Target, a DUF6626 family protein from Sphingomonadaceae (the sequence may be one domain of it): MIVDDIYTFFRAVGATSSHAQFSVQHMGHSRRYYDYLRCSRAQPNVRAVLRLALTLLDMALDSDLTPDQNRRASGLGKRAFAYVIRRCRPNHPSKR
Binder, the starting nanobody: EVQLVESGGGLVQAGGSLRLSCVASGIISPGSLQAWYRQPPGNERDWVATIYRKFTEEADSVKGRFTVSRDNAKNTLYLQMNSLEPEDTATYYCWDFLPAIWGQGTLVTVSS

Predicted structure:
Amino acid sequence: MIVDDIYTFFRAVGATSSHAQFSVQHMGHSRRYYDYLRCSRAQPNVRAVLRLALTLLDMALDSDLTPDQNRRASGLGKRAFAYVIRRCRPNHPSKR
Amino acid sequence: EVQLVESGGGLVQAGGSLRLSCVASGIISPGSLQAWYRQPPGNERDWVATIYRKFTEEADSVKGRFTVSRDNAKNTLYLQMNSLEPEDTATYYCWDFLPAIWGQGTLVTVSS
């Protein structure tokens, strides 16, 4: 899952310290949301993935990351955008 | 209140080029998330390209032929379309993701 790869990256760069912090701070959901996604394999909410995508791309531009970390952040950000774009359809209400 | 207005569509021969423009009226943050979609006749809207700050991405079907860009000073989103094919015939829409708004569209017709 893209969200698992993003979580692993955020742990590696110090952007999160726990599943609960990741769920609340970076995904904008309840403390148990990331655990729910891992256990259920449900598709993550589009707005949550959008928040992750923007955070990743902002990190690639604004943070003191190594060149390897910058490439990883950019790649994950683009993958997260692809997820959002495929699920945000014209003429459909945004899904939560 | 933000409105998006597309322009630059028209009839073009296969192999030709067009540049589409999307002008935003109102306040849009520099580096906002914007995209181009297209709706071929009789089909659903398909994603074409996205821009966020300096990051861009184009759909595989148009990669290498289409380029998305933005002029923040003019509040204008562009789509440069090169090596046009009849399959590119569609109404092209710009989209601002936050706030979630659509333009009214501009028709591109590519003749063989």

Residues in both chains are numbered sequentially along the sequences shown, so the nanobody numbers do not follow an antibody scheme. Everything below, structures and binding effects alike, was calculated; none of it was measured in a laboratory.

The starting nanobody is modelled against a largely greasy patch of the target. Leu50, Leu54, Leu57, Leu61, Phe81 and Ile85 lie on target helices, with Cys88 and Pro90 in a nearby loop. Charge borders the grease: Asp58 and Asp62 are acidic, while Arg89 is basic.

The binder's second loop, CDR2, covers much of this. Its Tyr52 packs against Leu54, Leu57, Asp58 and Phe81 and also hydrogen-bonds to Asp58. Arg53 forms salt bridges with Asp58 and Asp62 and lies against Leu61, which Lys54 and Phe55 also touch; Phe55 reaches Leu57 too. From CDR1, Leu33 meets Phe81. From CDR3, Trp95 touches Cys88, and Phe97 touches Leu50 and Cys88. The framework adds Glu44 paired with Arg89, Trp47 on Ile85, and Trp102 on Pro90.

Each trial below changes the best design so far, called the parent. A swap is kept only if the new design is predicted to beat that parent.

## Trial 1: R53N

Basically, R53N pushes predicted binding sharply downward, so the parent stays as it is. Arg53, in CDR2, pairs with the target's Asp58 and Asp62 and packs along Leu61. With Asn53 the model finds no placement of the binder that it trusts, so there are no new contacts to read. The likely reason is charge: asparagine is polar but neutral, and cannot form a salt bridge with either aspartate.

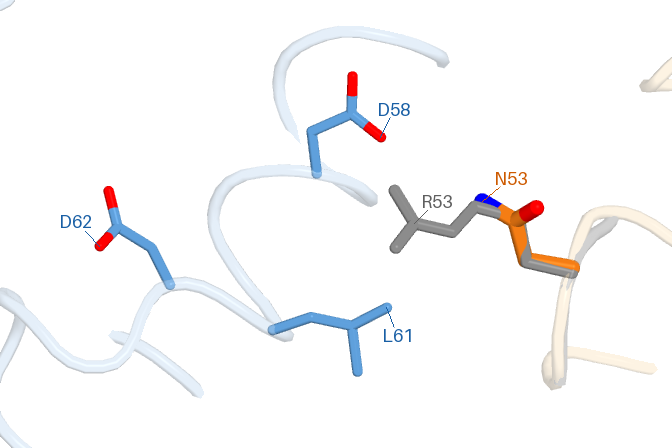
R53N, with the old side chain in gray, the new one in orange, and target residues Asp58, Leu61 and Asp62 in blue. Here and below, any dashes link polar atoms that lie close in one sampled model; the discussion ignores those that don't recur across predictions.

## Trial 2: Y52G + L98V

Judged against the parent, Y52G + L98V is predicted to confer much diminished binding to the target, and neither swap is kept. Tyr52 of CDR2 packs on Leu54, Leu57, Asp58 and Phe81 while hydrogen-bonding to Asp58. Leu98, in CDR3, has no steady target contact. The changed design has no reliable pose. Glycine has no side chain with which to replace any of tyrosine's contacts, which probably matters here, though the pair was tested together and L98V may contribute.

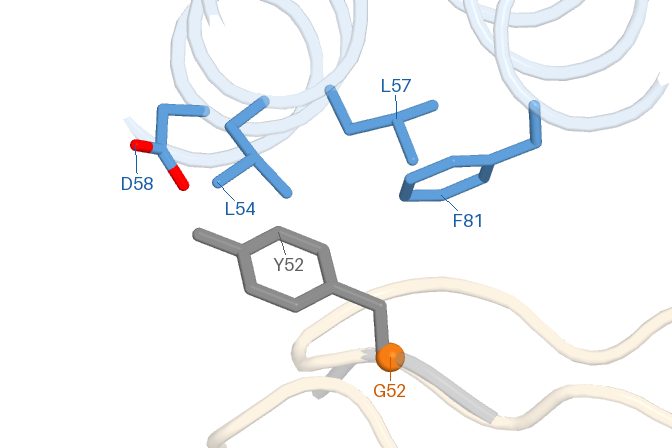
Y52G laid onto the earlier design's pose, with target residues Leu54, Leu57, Asp58 and Phe81.

## Trial 3: K54W + F55Y

With K54W + F55Y in place, the binder appears, by prediction, to underperform the parent by a plain margin, and the parent carries on unchanged. Both residues sit in CDR2: Lys54 lies against the target's Leu61, and Phe55 against Leu57 and Leu61. No dependable pose emerges for the double change. One possible reason is that tryptophan gives up lysine's positive charge close to an acidic part of the target. The two swaps cannot be separated.

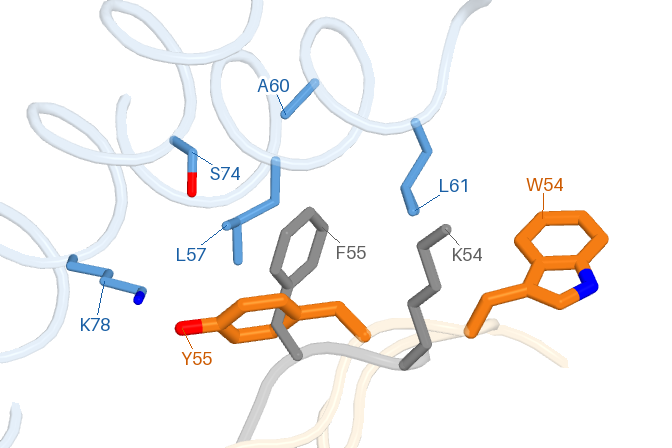
K54W and F55Y, with target residues Leu57, Ala60, Leu61, Ser74 and Lys78.

## Trial 4: Y52L + R53S + K54L

Basically, Y52L + R53S + K54L pushes predicted binding a long way downward, and the parent is retained. Three neighbours in CDR2 change at once. Before, Tyr52 offers packing plus a hydrogen bond to Asp58, Arg53 offers salt bridges to Asp58 and Asp62, and Lys54 rests on Leu61. Afterward the computed pose is too uncertain to interpret. The trio removes two positive charges facing an acidic stretch, a plausible cause, but the trial does not show which swap costs most.

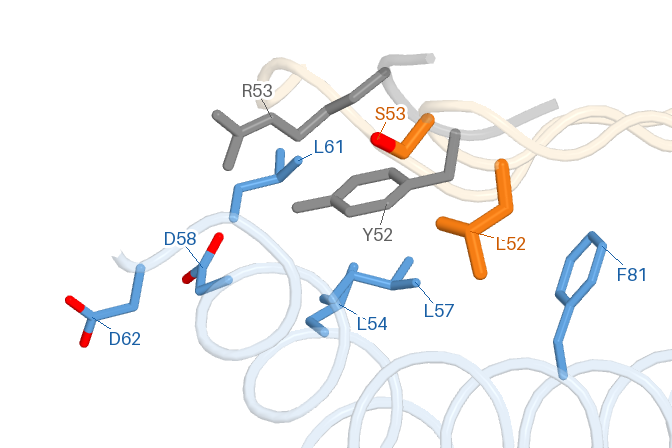
Y52L and R53S, with target residues Leu54, Leu57, Asp58, Leu61, Asp62 and Phe81.

## Trial 5: Y52T

Judged against the parent, Y52T is predicted to confer far weaker binding to the target, so Tyr52 remains. This swap stands alone, so the effect belongs to position 52. Tyr52 packs on Leu54, Leu57, Asp58 and Phe81 and hydrogen-bonds to Asp58; for Thr52, no trustworthy pose is found. Threonine still carries a hydroxyl but has no aromatic ring, which suggests that a hydroxyl without the ring's bulk is not enough here.

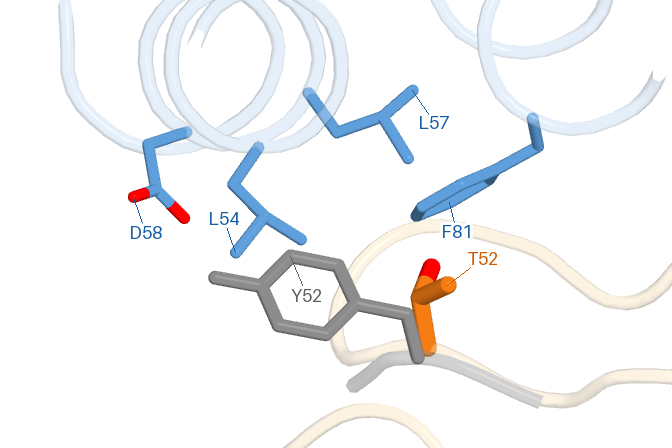
Y52T laid onto the earlier design's pose, with target residues Leu54, Leu57, Asp58 and Phe81.

## Trial 6: T50L + R53I + L98W

With T50L + R53I + L98W in place, the binder appears to fall far behind the parent in the predictions, and none of the three is adopted. Thr50, in CDR2, makes only marginal contact with the target's Ile85, and Leu98 has no steady partner. Arg53 is the busy one, with its salt bridges to Asp58 and Asp62 and its packing on Leu61. The new arrangement cannot be modelled with confidence. Isoleucine could still offer grease to Leu61 but has no charge for the aspartates, a likely part of the loss; the other swaps may share in it.

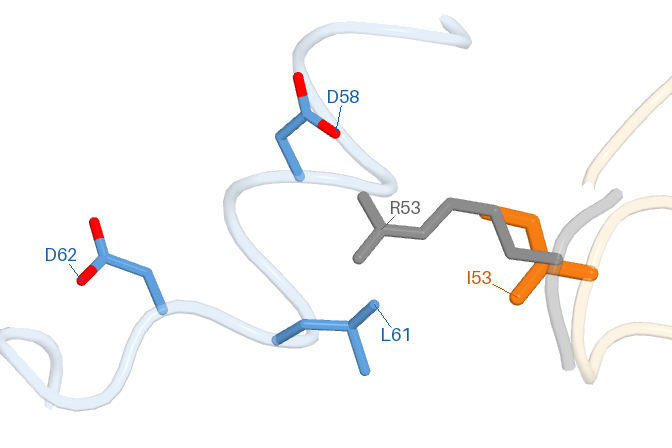
R53I, with target residues Asp58, Leu61 and Asp62.

## Trial 7: Y52S + R53G + F55Y

Basically, Y52S + R53G + F55Y pushes predicted binding strongly downward, and the parent stands. In the parent, these CDR2 residues divide the work: Tyr52 covers Leu54, Leu57, Asp58 and Phe81 with a hydrogen bond to Asp58, Arg53 bridges to Asp58 and Asp62, and Phe55 packs on Leu57 and Leu61. The variant yields no pose worth reading. Serine and glycine are much smaller than the residues they replace, so lost packing is a reasonable inference, with the shares unknown.

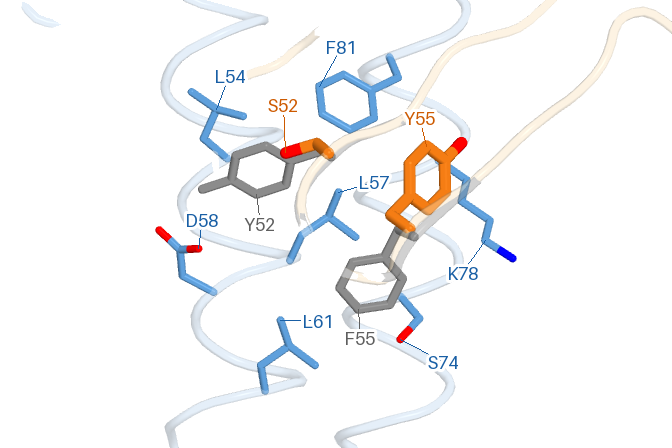
Y52S and F55Y laid onto the earlier design's pose, with target residues Leu54, Leu57, Asp58, Leu61, Ser74, Lys78 and Phe81.

## Trial 8: F97W

Judged against the parent, F97W is predicted to confer plainly improved binding to the target, and Trp97 becomes part of the new parent. Phe97, in CDR3, packs on Leu50 and Cys88. Trp97 keeps both and adds Val84. Nearby, the binder's Thr50 now packs on Phe81, while Tyr52 lets go of that same residue. Because this is a single swap, the gain can be assigned to it; tryptophan's larger aromatic surface probably covers more of this greasy pocket.

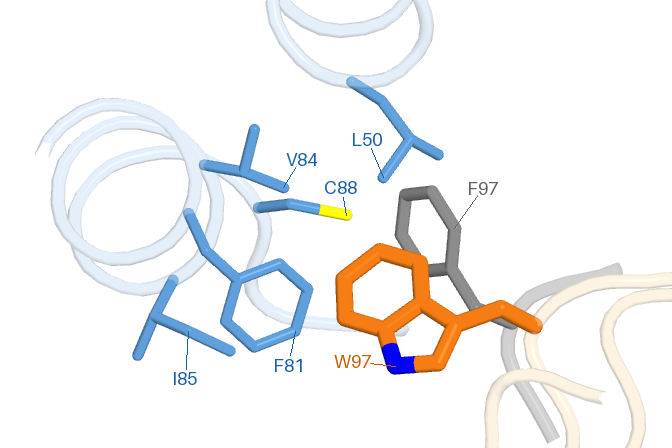
F97W, with target residues Leu50, Phe81, Val84, Ile85 and Cys88.

## Trial 9: R53K + F55I

With R53K + F55I in place, the binder appears, on prediction, to underperform the parent badly, and both swaps are dropped. Arg53 holds a salt bridge with Asp58 and packs on Leu61; Phe55 packs on Leu57 and Leu61. The model cannot place the altered binder securely. Lysine keeps the positive charge, so charge loss does not explain this result. Isoleucine lacks phenylalanine's aromatic ring, which may matter, but the trial does not tell the two positions apart.

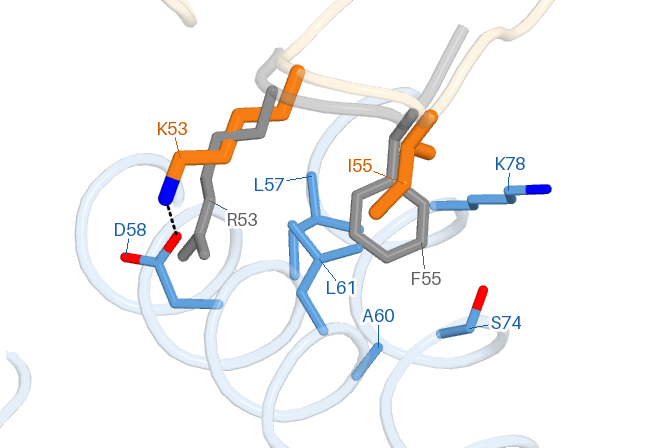
R53K and F55I, with target residues Leu57, Asp58, Ala60, Leu61, Ser74 and Lys78.

## Trial 10: P30D + R53N + W97F

Basically, P30D + R53N + W97F pushes predicted binding far downward, so the parent keeps Pro30, Arg53 and Trp97. Pro30, in CDR1, has no steady target contact. Arg53 pairs with Asp58 and packs on Leu61, and Trp97 covers Leu50, Val84 and Cys88. No confident arrangement survives the changes. Asn53 again lacks the charge to pair with Asp58, and R53N did serious predicted harm by itself in the first trial. Returning position 97 to phenylalanine may add to the loss.

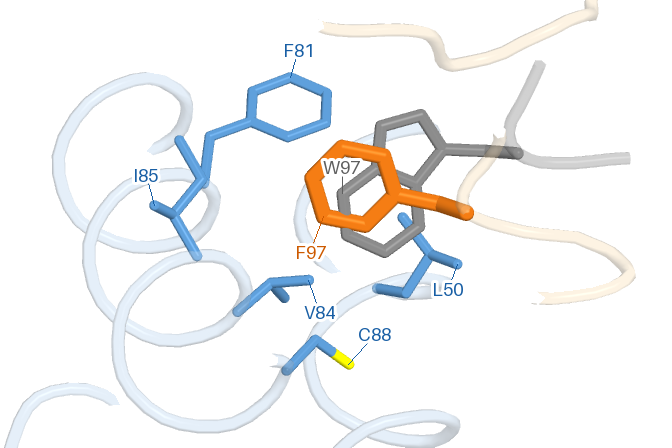
W97F, with target residues Leu50, Phe81, Val84, Ile85 and Cys88.

## Trial 11: L33A + A100E

Judged against the parent, L33A + A100E is predicted to confer plainly better binding to the target, and both swaps carry forward. Leu33, in CDR1, packs on Leu54 and Phe81; the smaller Ala33 keeps only Phe81. Ala100, in CDR3, has no steady contact, whereas Glu100 forms a salt bridge with the target's Arg47. Leu98 also now packs on Leu50 and Leu54. The opposite charges of Glu100 and Arg47 offer a natural explanation, but the swaps arrive together and neither can claim the gain.

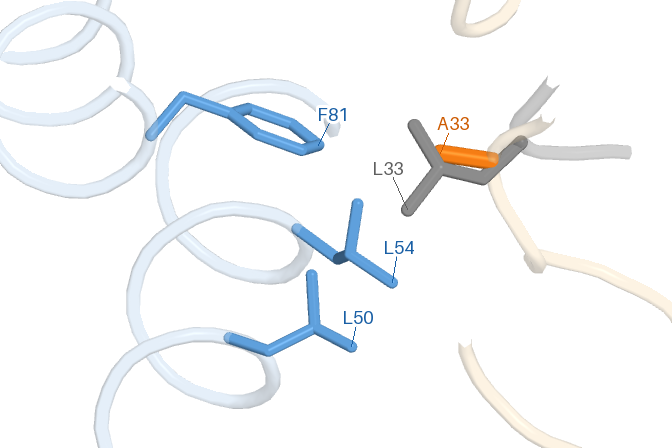
L33A, with target residues Leu50, Leu54 and Phe81.

## Trial 12: Q34L + E57M + P99K

With Q34L + E57M + P99K in place, the binder appears to outbind the parent by a large predicted margin, and all three swaps join the new parent. Gln34 in CDR1 and Pro99 in CDR3 have no steady target contact, and neither do their replacements. Position 57, in CDR2, differs: Glu57 touches nothing steadily, while Met57 packs on Lys78, Phe81 and Ala82. Phe55 also gains Ala60, though Arg53 loses its bridge to Asp62. Methionine's greasy side chain suits such packing, which may explain part of the gain, but the trial does not isolate it.

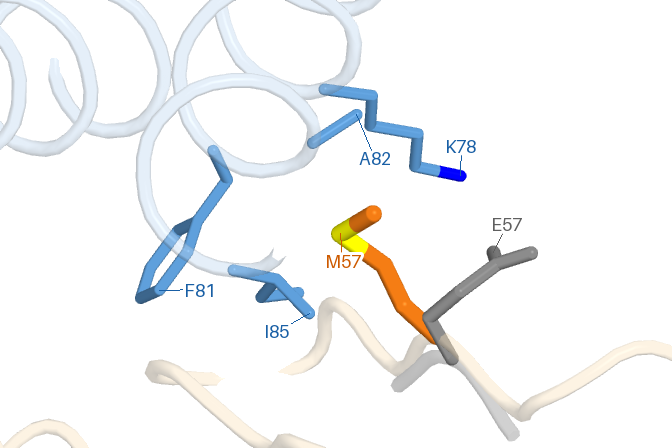
E57M, with target residues Lys78, Phe81, Ala82 and Ile85.

## Trial 13: Y52F + F55Y + E100W

Basically, Y52F + F55Y + E100W pushes predicted binding plainly downward, and the parent is kept. Here the new contacts can be read. Phe52 still packs on Leu54, Leu57 and Asp58 but loses the hydrogen bond to Asp58. Tyr55 gives up Ala60, yet gains contact with Lys78 and a hydrogen bond to the backbone of Leu57. Trp100 packs on Arg47 and Cys88 in place of Glu100's salt bridge with Arg47, and Leu98 loses Leu54. Two lost polar interactions with charged residues may outweigh the gains, though the blame cannot be divided.

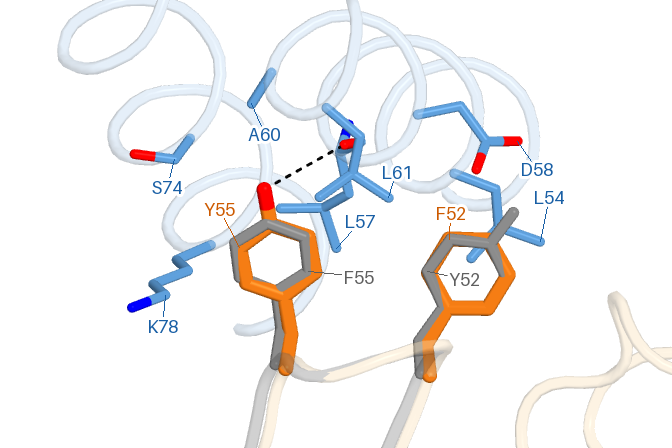
Y52F and F55Y, with target residues Leu54, Leu57, Asp58, Ala60, Leu61, Ser74 and Lys78.

## Trial 14: T50D + Y52F + K54E

Judged against the parent, T50D + Y52F + K54E is predicted to confer severely diminished binding to the target, and no swap is retained. All three positions are in CDR2: Thr50 packs on Phe81, Tyr52 serves Leu54, Leu57 and Asp58, and Lys54 rests on Leu61. The result has no pose firm enough to describe. Two new negative charges on a loop that faces Asp58 are a likely problem, though Y52F changes at the same time.

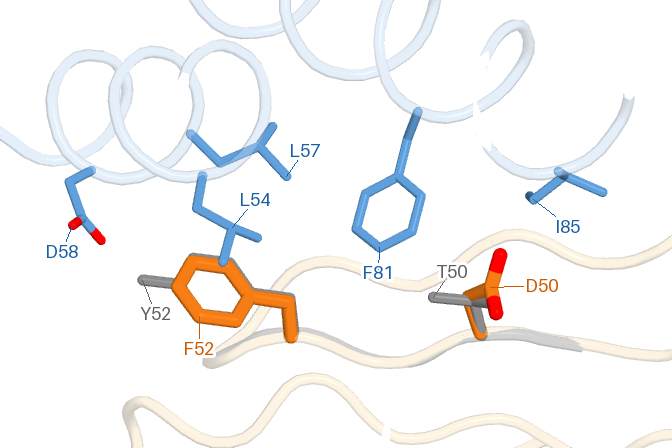
T50D and Y52F laid onto the earlier design's pose, with target residues Leu54, Leu57, Asp58, Phe81 and Ile85.

## Trial 15: Y52R + L98Y + E100N

With Y52R + L98Y + E100N in place, the binder appears to trail the parent by a wide predicted margin, and the parent is untouched. Tyr52 packs on Leu54, Leu57 and Asp58 with its hydrogen bond to Asp58; in CDR3, Leu98 packs on Leu54 and Glu100 bridges to Arg47. Once more the modelled pose is unreliable. Asparagine is neutral, so the salt bridge with Arg47 cannot persist, one probable cost among three changes.

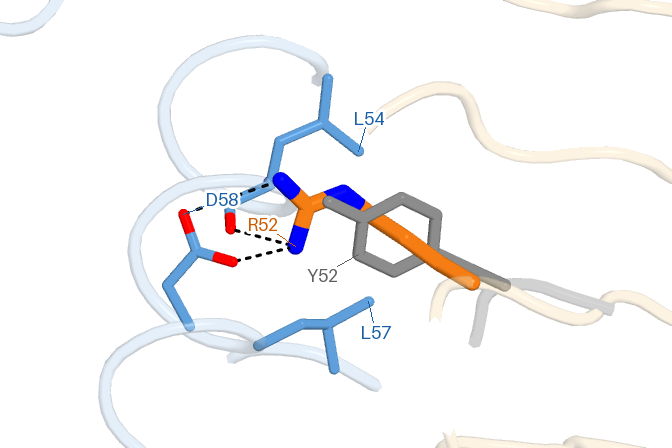
Y52R, with target residues Leu54, Leu57 and Asp58.

## Trial 16: Y52K + F55W + L98F

Basically, Y52K + F55W + L98F pushes predicted binding far downward, and the parent holds. This time the contacts are legible. Lys52 packs on Leu54 and Leu57 and forms a salt bridge with Asp58. Trp55 keeps Leu57 and gains Lys78 but loses Ala60 and Leu61, while Phe98 loses Leu54. Elsewhere, Ala33 drops Phe81, and Arg53 and Lys54 both drop Leu61. The widespread loss of packing probably outweighs the new salt bridge, though no single swap can be held responsible.

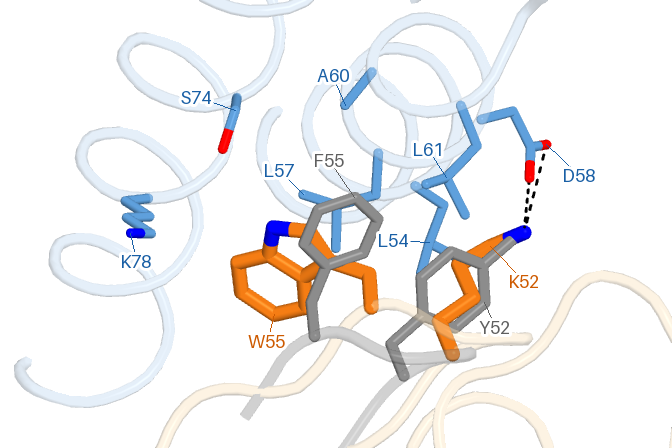
Y52K and F55W, with target residues Leu54, Leu57, Asp58, Ala60, Leu61, Ser74 and Lys78.

The best design overall is the one from trial 12, which carries L33A, Q34L, E57M, F97W, P99K and A100E. It is predicted to bind far better than the starting nanobody, through an interface modelled with confidence.

Final binder: EVQLVESGGGLVQAGGSLRLSCVASGIISPGSALAWYRQPPGNERDWVATIYRKFTMEADSVKGRFTVSRDNAKNTLYLQMNSLEPEDTATYYCWDWLKEIWGQGTLVTVSS

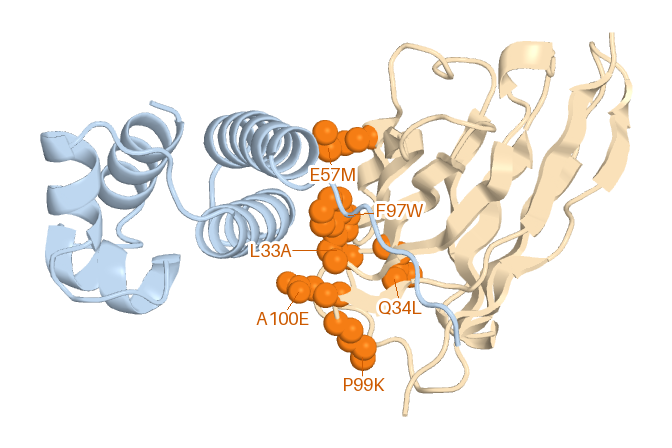
The whole final complex, with the target in pale blue, the binder in pale orange, and the side chains that differ from the start as orange spheres.

## What this target wants from a binder

The predictions favor a greasy surface with a few well-placed polar and charged groups. Position 52 is the clearest case. Tyrosine combines packing on Leu54 and Leu57 with a hydrogen bond to Asp58, and every replacement tried there came with a predicted loss. Threonine failed to match it alone; the others were tested in company, including phenylalanine, which keeps the packing, and lysine, which adds a salt bridge.

Position 53 favors arginine, facing Asp58 and Leu61. Asparagine is costly by itself, and lysine, tested only alongside F55I, gives no evidence that charge alone is enough. At position 55, phenylalanine remains the best choice seen against Leu57, Ala60 and Leu61, although tyrosine, isoleucine and tryptophan were never tried alone. Lysine at 54 is also worth keeping, with the same reservation.

In CDR3, position 97 favors a large aromatic: tryptophan beats phenylalanine as a single swap, and in the final model it covers Phe81, Val84, Ile85 and Cys88. Glutamate at 100 suits Arg47, and methionine at 57 suits the patch around Lys78, Phe81 and Ala82, but both arrived with other swaps, so their individual worth is unproven. Leucine at 98 is best left in place, since all four replacements belonged to losing combinations.

What to avoid, then, is shrinking Tyr52, neutralizing Arg53, or placing negative charge on the part of CDR2 that faces Asp58, the last being an inference from one combined trial. Framework residues Tyr37, Arg45, Trp47 and Trp102 also touch the target in the final model, but none was varied, so their importance remains open.